Recognition of a GatB/YqeY domain-containing protein by a minibinder

A phenylalanine on one helix of the target, a GatB/YqeY domain-containing protein, offers its ring to a 91-residue minibinder. Proline and methionine extend this nonpolar patch, and charged and polar residues border it. Every structure here, and every gain, loss or lack of change in binding, is a computational estimate rather than a measurement.

Target sequence: MARKEVKRRQEAIDVYRKAGRDEAARREEAEMQVLRAYLPKAMSEKEIEDEVRAVIAEVKPDGPKGFGAVMKAATTRLAGRADGNQVAAVARRLLGS

Starting binder sequence: SYEEAYAVLEELREEGFDPEDVNEEFATIDFIRKHIADEIYVIRAEIDGHPLVLFVFYDPNDDSYAVNYIDLDERNSGFEVITKEKFEALQ

Here is the predicted structure of the unmutated complex.
């Protein structure tokens, strides 16, 4: 959530500056600084892998066909701390090897 | 169809989506095609103000429909399981 809000505000800053609206840009920069102070670190690939392995141990999928069940449980467990395509990449690797 | 899914992903690449993200979506669609489902459905929808592309496939292990989606405004991905009734309502 907060990371996407920071990105959105950075894009707004760029628009305001191109339009010569420096006061609006400064306000957005101040708000972005506040958001960055509360921003948790993104999950590393290792951390995502550890969580997906835990999900696999719980779900006990029957090979690659269990991808949907793993993704359902993993996306719930990670609750937006990792992007869905990152979770999917780890799940594909662990289920398809 | 898988051809529609691949065409949409190429369209997103041409529109400036992050190439790594697009490549990962290609790989997920290929994985589904190889291991899980003969068919995939491409649905464009707006949900809670978010324009989405939905890649929907039947999951026989759960007798349900799984949705791999891309949020076109936020340029991120998600995954959800829906009922058959919900899938039919999207069409």
């Amino acid at each position: 959530m907060a990371r996407k809000e920071v990105k959105r505000r950075q894009e707004a800053i760029d628009v305001y500056r191109k339009a010569g609206r420096d006061e609006a840009a400064r306000r957005e920069e101040a708000e972005m600084q506040v958001l960055r102070a509360y921003l948790p670190k993104a999950m590393s690939e290792k951390e995502i892998e550890d969580e997906v392995r835990a999900v696999i141990a719980e779900v006990k999928p029957d090979g690659p066909k269990g991808f949907g069940a793993v993704m359902k449980a993993a996306t719930t467990r990670l609750a937006g701390r990792a992007d869905g395509n990152q979770v999917a990449a780890v799940a594909r690797r662990l289920l398809g090897s | 169809s898988y051809e529609e899914a691949y065409a949409v992903l190429e369209e997103l690449r041409e529109e400036g989506f992050d190439p790594e993200d697009v490549n990962e979506e290609f790989a997920t669609i290929d994985f589904i095609r190889k291991h899980i489902a003969d068919e995939i459905y491409v649905i464009r929808a707006e949900i809670d103000g978010h324009p989405l592309v939905l890649f929907v496939f039947y999951d026989p292990n759960d007798d349900s429909y799984a949705v791999n989606y891309i949020d076109l405004d936020e340029r991120n991905s998600g995954f959800e399981v829906i009922t058959k009734e919900k899938f039919e309502a999207l069409q």

The binder's second helix covers the phenylalanine, target Phe67, and reaches target Asn85 and Arg92. Its fourth strand lies against target Met71 and Lys72 and forms backbone hydrogen bonds with target Asp83 and Gly84. Substitutions are always in the binder, and each design is built on and compared with the best design so far, initially the starting sequence.

Design 1. The Thr28Ile+Phe31Ala+Asn76Glu variant is predicted to perform far worse against the target than the starting binder. No reliable complex emerges. Isoleucine lacks the hydroxyl that lets Thr28 hydrogen-bond to target Arg92, and alanine removes a ring that rests on target Pro64, Phe67, Arg92 and Gly96. Either loss could matter, as could the change at position 76.

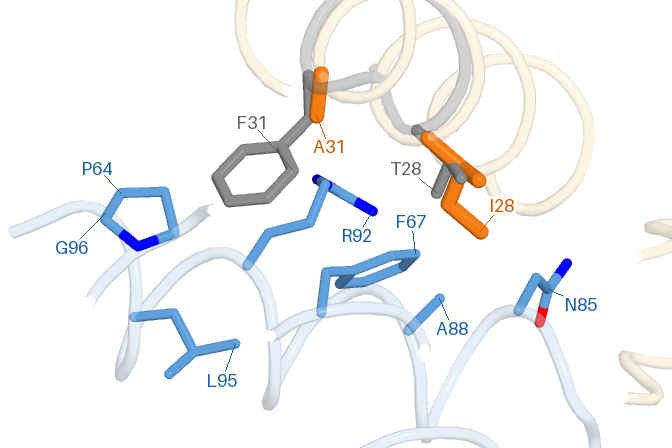
Thr28Ile+Phe31Ala is overlaid on the earlier pose near target Pro64, Phe67 and Arg92, with old side chains gray, new ones orange and target residues blue. In every panel, a dashed line is a polar contact in that particular model; the discussion ignores those that don't recur across predictions.

Design 2. The predicted grip of the Asn76Glu+Ser77Leu variant loosens sharply. In the starting strand, Asn76 touches target Lys4, while the Ser77 backbone bonds to target Asp83 and Gly84. Glutamate might seem a good partner for lysine, but the variant cannot be placed with confidence, leaving the loss unexplained.

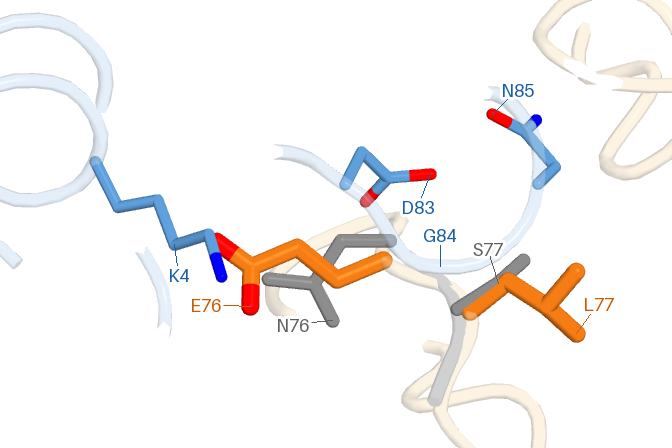
Asn76Glu+Ser77Leu is laid onto the earlier pose beside target Lys4, Asp83, Gly84 and Asn85.

Design 3. With Asn61Arg+Glu74Phe+Ser77Val, computed binding goes down steeply. Loop residue Asn61 originally hydrogen-bonds to the backbone of target Lys65. Arginine may forfeit that bond and bring like charges together, although the new arrangement is too uncertain to separate this from the other substitutions.

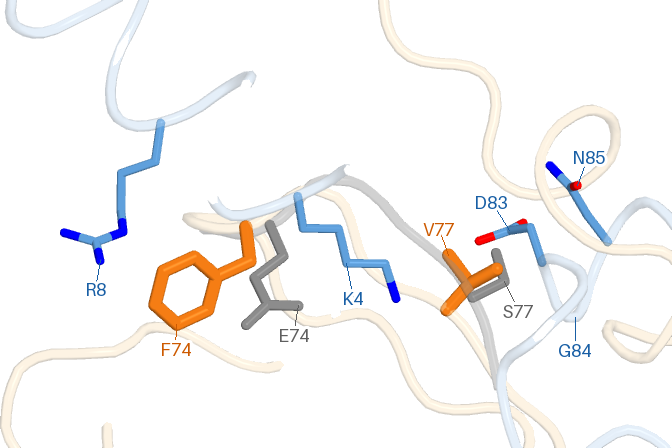
Glu74Phe+Ser77Val is superimposed on the earlier pose near target Lys4, Arg8 and Asp83.

Design 4. With Asp59Asn+Glu74Tyr, the modelled binder appears to hold the target much less tightly. The original acids only graze the target, Asp59 near Lys65 and Glu74 near Lys4, and the variant finds no dependable orientation. Losing negative charge near these lysines may weaken longer-range attraction.

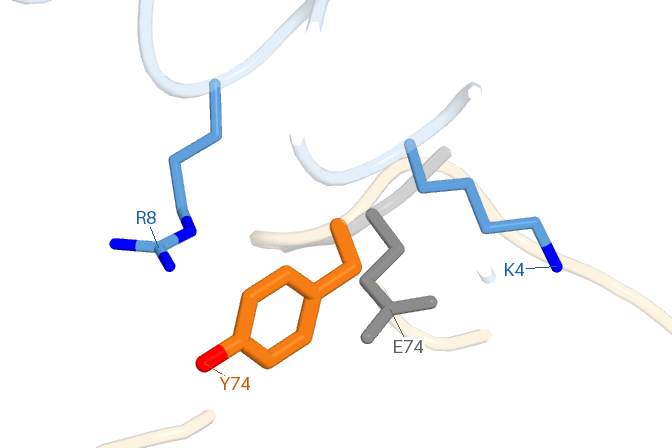
Glu74Tyr is shown on the earlier pose with target Lys4 and Arg8.

Design 5. Following Phe31Arg+Phe79His, the binder is expected to bind far less tightly. Phe31 normally covers the patch around target Phe67, and Phe79 lies against target Gly68 and Met71. The new contacts are unresolved, but two more polar side chains plausibly suit these nonpolar surfaces poorly.

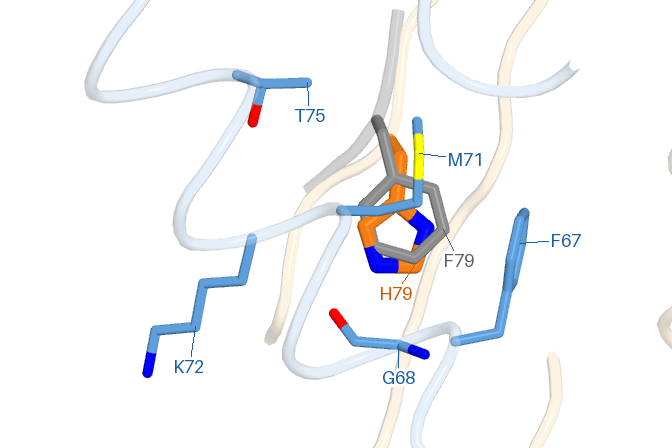
Phe79His is overlaid on the earlier pose among target Phe67, Gly68 and Met71.

Design 6. In this model, Thr28Glu+Phe79Tyr appears to leave the binder much worse at binding. Glu28 forms a salt bridge with target Arg92 but gives up threonine's contact with target Phe67. Tyr79 meets target Phe67, Met71, Gly84 and Ala88 as the binder shifts, and Ser77 loses its backbone bonds to target Asp83 and Gly84. The new interactions apparently fail to repay these losses.

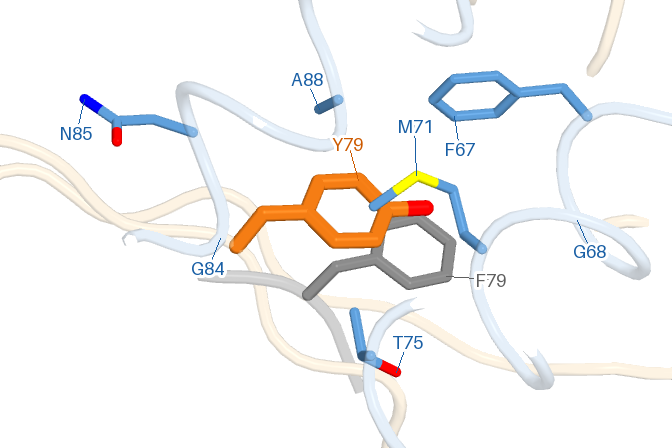
Phe79Tyr is shown with target Phe67, Met71, Gly84 and Ala88.

Design 7. Against the target, the His35Ile+Asn76Arg variant is predicted to perform far worse than the best design so far. His35, on the second helix, originally leans on target Pro64, and Asn76 on target Lys4. Arginine could repel that lysine, but there is no trustworthy complex in which to check this.

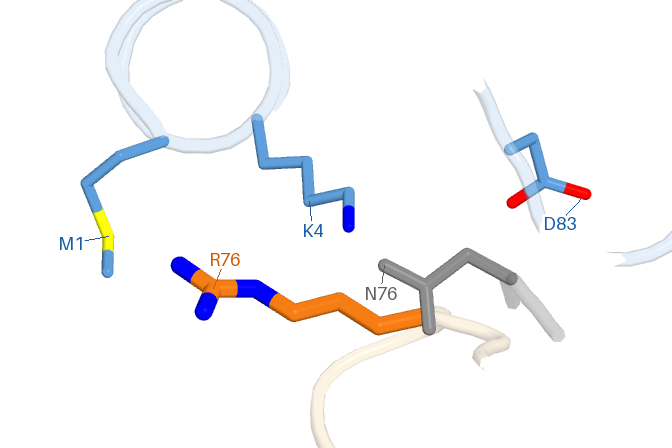
Asn76Arg is laid onto the earlier pose near target Met1, Lys4 and Asp83.

Design 8. The computed grip of the His35Glu+Ser77Leu variant loosens greatly. Glu35 still touches target Pro64, but the binder moves. Leu77 keeps only a contact with target Gly84, without either backbone bond, and binder Asn61 no longer nestles against target Lys65. The displacement may explain the decline, though neither substitution can be singled out.

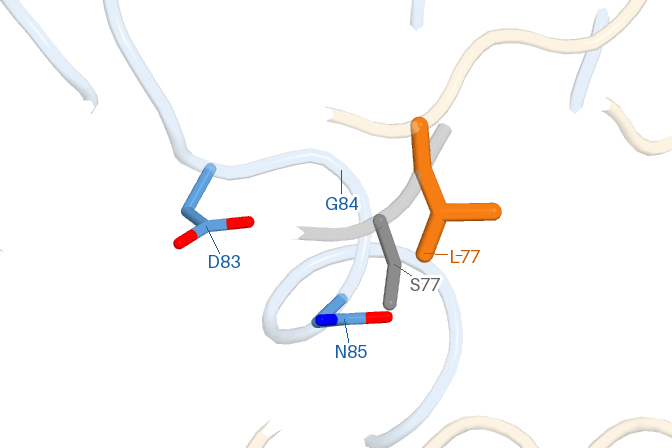
Ser77Leu is shown beside target Asp83, Gly84 and Asn85.

Design 9. Predicted binding with Glu74Trp+Ser77Gln goes down markedly. An acid near target Lys4 becomes a bulky ring, and the small serine beside target Gly84 becomes a longer amide. With no well-defined bound structure, the cause remains open.

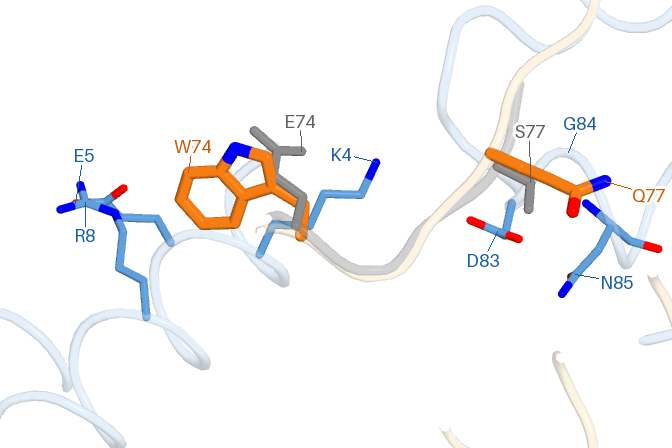
Glu74Trp+Ser77Gln is superimposed on the earlier pose with target Lys4, Arg8, Asp83 and Gly84.

Design 10. With Ala27Leu+Asn61Lys+Phe79Leu, the binder appears in the calculation to bind much less tightly. Its placement is uncertain. Possible costs include added bulk where Ala27 skims target Arg92, a positive charge beside target Lys65, and removal of the flat ring against target Gly68 and Met71.

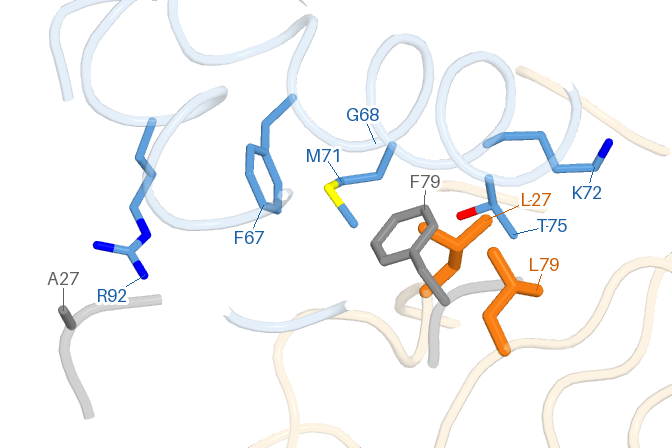
Ala27Leu+Phe79Leu is overlaid on the earlier pose near target Gly68, Met71 and Arg92.

Design 11. Following Thr28Leu+Asn61Asp, the binder is expected to hold the target far more weakly. Leu28 only brushes target Asn85 and Arg92, losing threonine's hydrogen bond and its contact with target Phe67. Asp61 stays against target Lys65 but no longer bonds to its backbone, perhaps because a carboxylate cannot donate a hydrogen bond. As in design 6, the binder shifts and the Ser77 backbone bonds break.

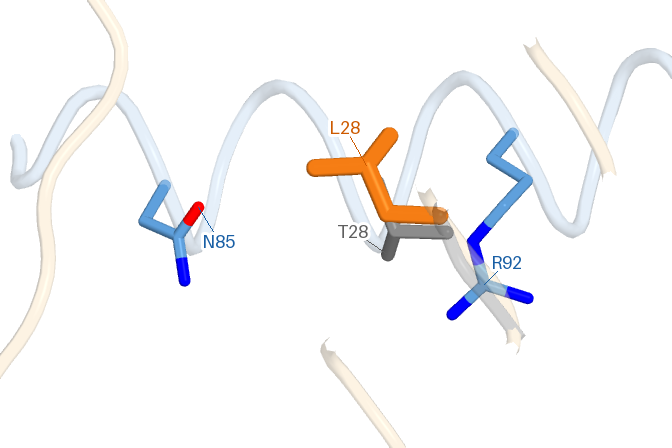
Thr28Leu is shown near target Asn85 and Arg92, with the old binder laid onto the new pose.

Design 12. In this model, Phe31Leu+Val81Thr appears to leave the binder far poorer at binding. Leucine offers less surface than the ring that covers target Pro64 and Phe67, and threonine adds polarity where Val81 meets target Lys72. Weaker nonpolar contact is a reasonable inference, although no convincing complex is obtained.

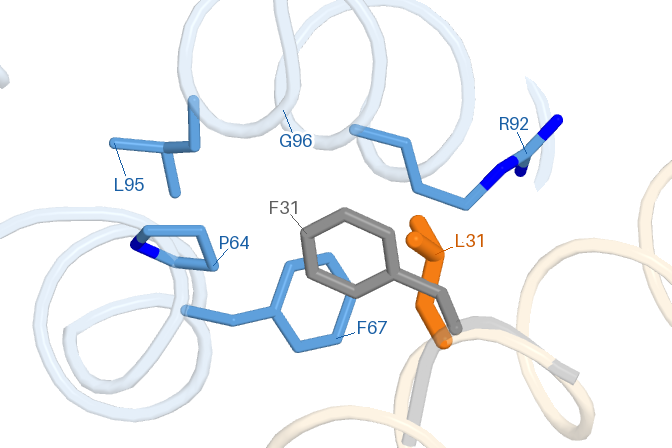
Phe31Leu is placed on the earlier pose among target Pro64, Phe67, Arg92 and Gly96.

Design 13. The Asp21Trp+Glu80Gln variant is predicted to perform better against the target than the best design so far. Asp21 hydrogen-bonds to target Asn85; Trp21 lies against that residue, bonds to it through the backbone, and adds a hydrogen bond to target Asp83. Along the same helix, binder Glu24, Glu25 and Thr28 gain contacts with target Ala89, Asn85 and Ala88, respectively. Replacing an acid near target Asp83 with a broad hydrogen-bond donor probably helps. Position 80 has no lasting contact before or after, though its contribution is not tested separately. Both substitutions are carried forward.

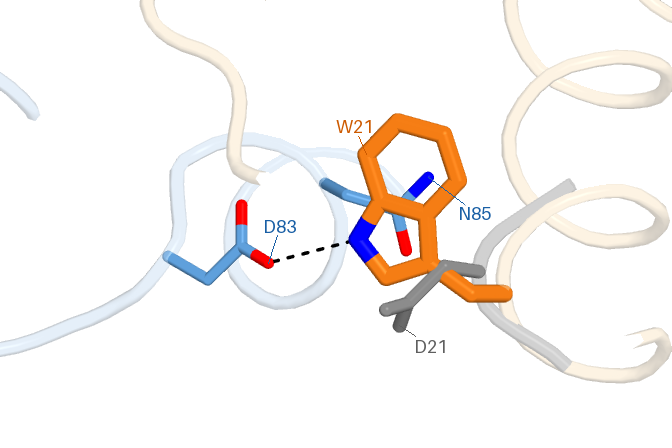
Asp21Trp is shown with target Asp83 and Asn85, with the old binder overlaid on the new pose.

Design 14. The modelled grip of the Glu24Tyr+Glu25Arg variant loosens severely. Tyr24 touches target Asn85, Gln86 and Ala89 but cannot keep glutamate's salt bridge to target Arg92. Arg25 preserves a hydrogen bond to target Asn85. The lost ion pair and the more positive helix may outweigh the added contact.

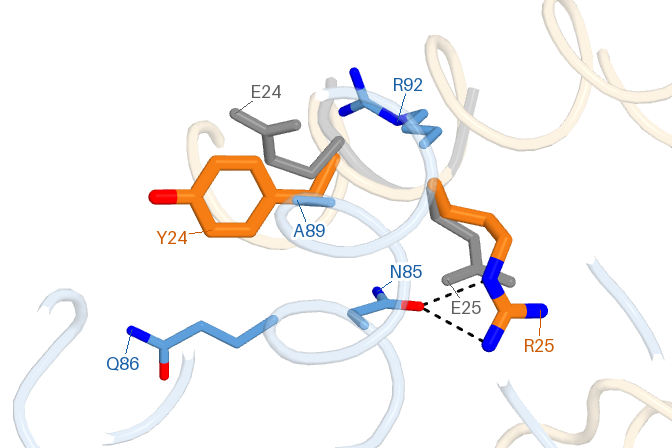
Glu24Tyr+Glu25Arg is shown beside target Asn85, Gln86, Ala89 and Arg92.

Design 15. With Glu15Met+Phe31Tyr+Phe79Tyr, computed binding goes up. Tyr31 retains the ring's contacts with target Pro64, Phe67 and Arg92 and adds a hydrogen bond to the backbone of target Gly96, a plausible source of the gain. The binder shifts: Tyr79 stays on target Met71, but it and binder Ile32 and Ile36 leave target Phe67, with Ile36 moving to target Lys65. Position 15 makes no steady contact in either form. The effects cannot be separated, and all three substitutions are carried forward.

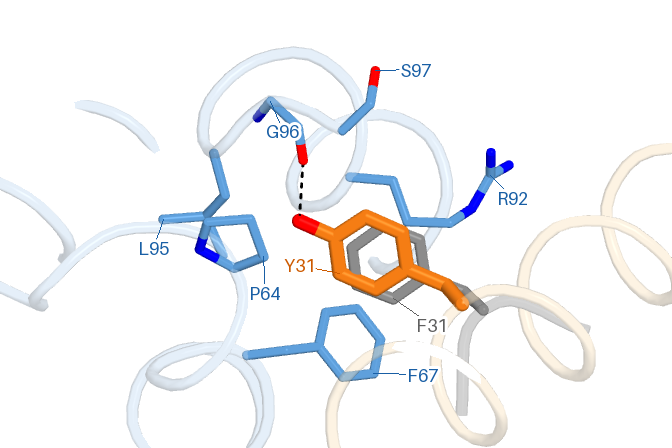
Phe31Tyr is shown among target Pro64, Phe67, Arg92 and Gly96.

Design 16. With Glu74Asp+Ser77Leu, the modelled binder appears to bind about as tightly as the best design so far. Neither acid at position 74 has a lasting target contact. Despite a shift, Leu77 keeps both backbone bonds and rests against target Gly84 and Asn85, while binder Glu24 leaves target Ala89 and Glu25 loses its bond to target Asn85. The contrast with designs 2 and 8 suggests that tolerance of leucine depends on the surrounding sequence. These substitutions are not retained.

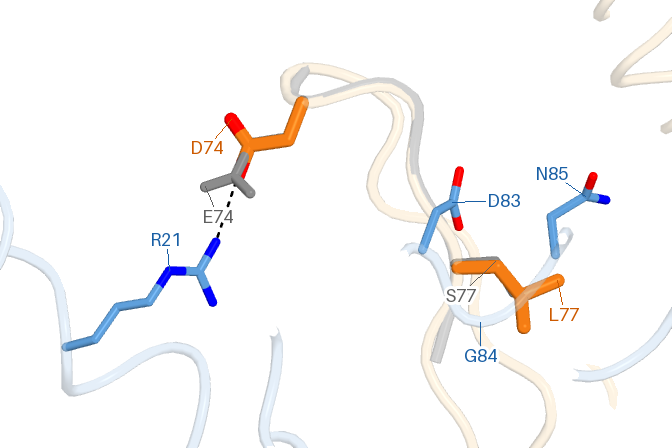
Glu74Asp+Ser77Leu is shown with target Asp83, Gly84 and Asn85, with the old binder laid onto the new pose.

The best predicted binder overall is design 15, which differs from the start by Glu15Met+Asp21Trp+Phe31Tyr+Phe79Tyr+Glu80Gln.

Final binder sequence: SYEEAYAVLEELREMGFDPEWVNEEFATIDYIRKHIADEIYVIRAEIDGHPLVLFVFYDPNDDSYAVNYIDLDERNSGYQVITKEKFEALQ

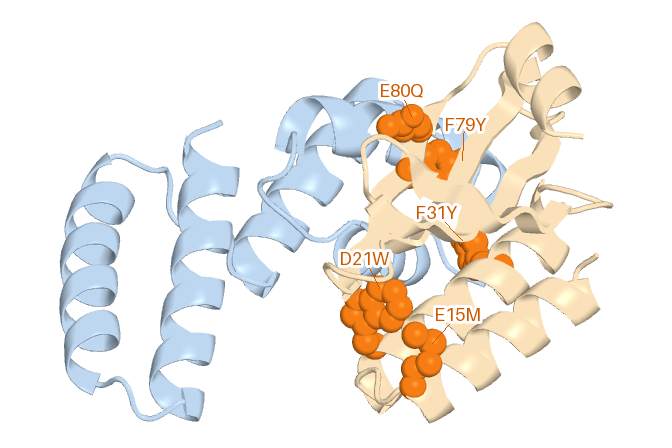
The final complex is shown with the target pale blue, the binder pale orange and the side chains that differ from the start as orange spheres.

Because every design combines substitutions, preferences at single positions remain inferences. On the binder's second helix, the predictions favor tryptophan at 21 against target Asp83 and Asn85, and glutamates at 24 and 25 for target Arg92 and Asn85. They favor threonine at 28, which both touches target Phe67 and bonds to target Arg92, and an aromatic ring at 31, preferably a tyrosine that can reach the backbone of target Gly96. Elsewhere, they favor keeping His35 against target Pro64, Asn61 bonded to target Lys65, phenylalanine or tyrosine at 79 over target Met71, and Val81 beside target Lys72. At binder position 77, the backbone bonds to target Asp83 and Gly84 seem to matter more than serine itself. The predictions discourage combinations that break those bonds, enlarge residue 28, remove the ring at 31, sacrifice the salt bridge at 24, or make the binder more positive near the target's lysines and arginines.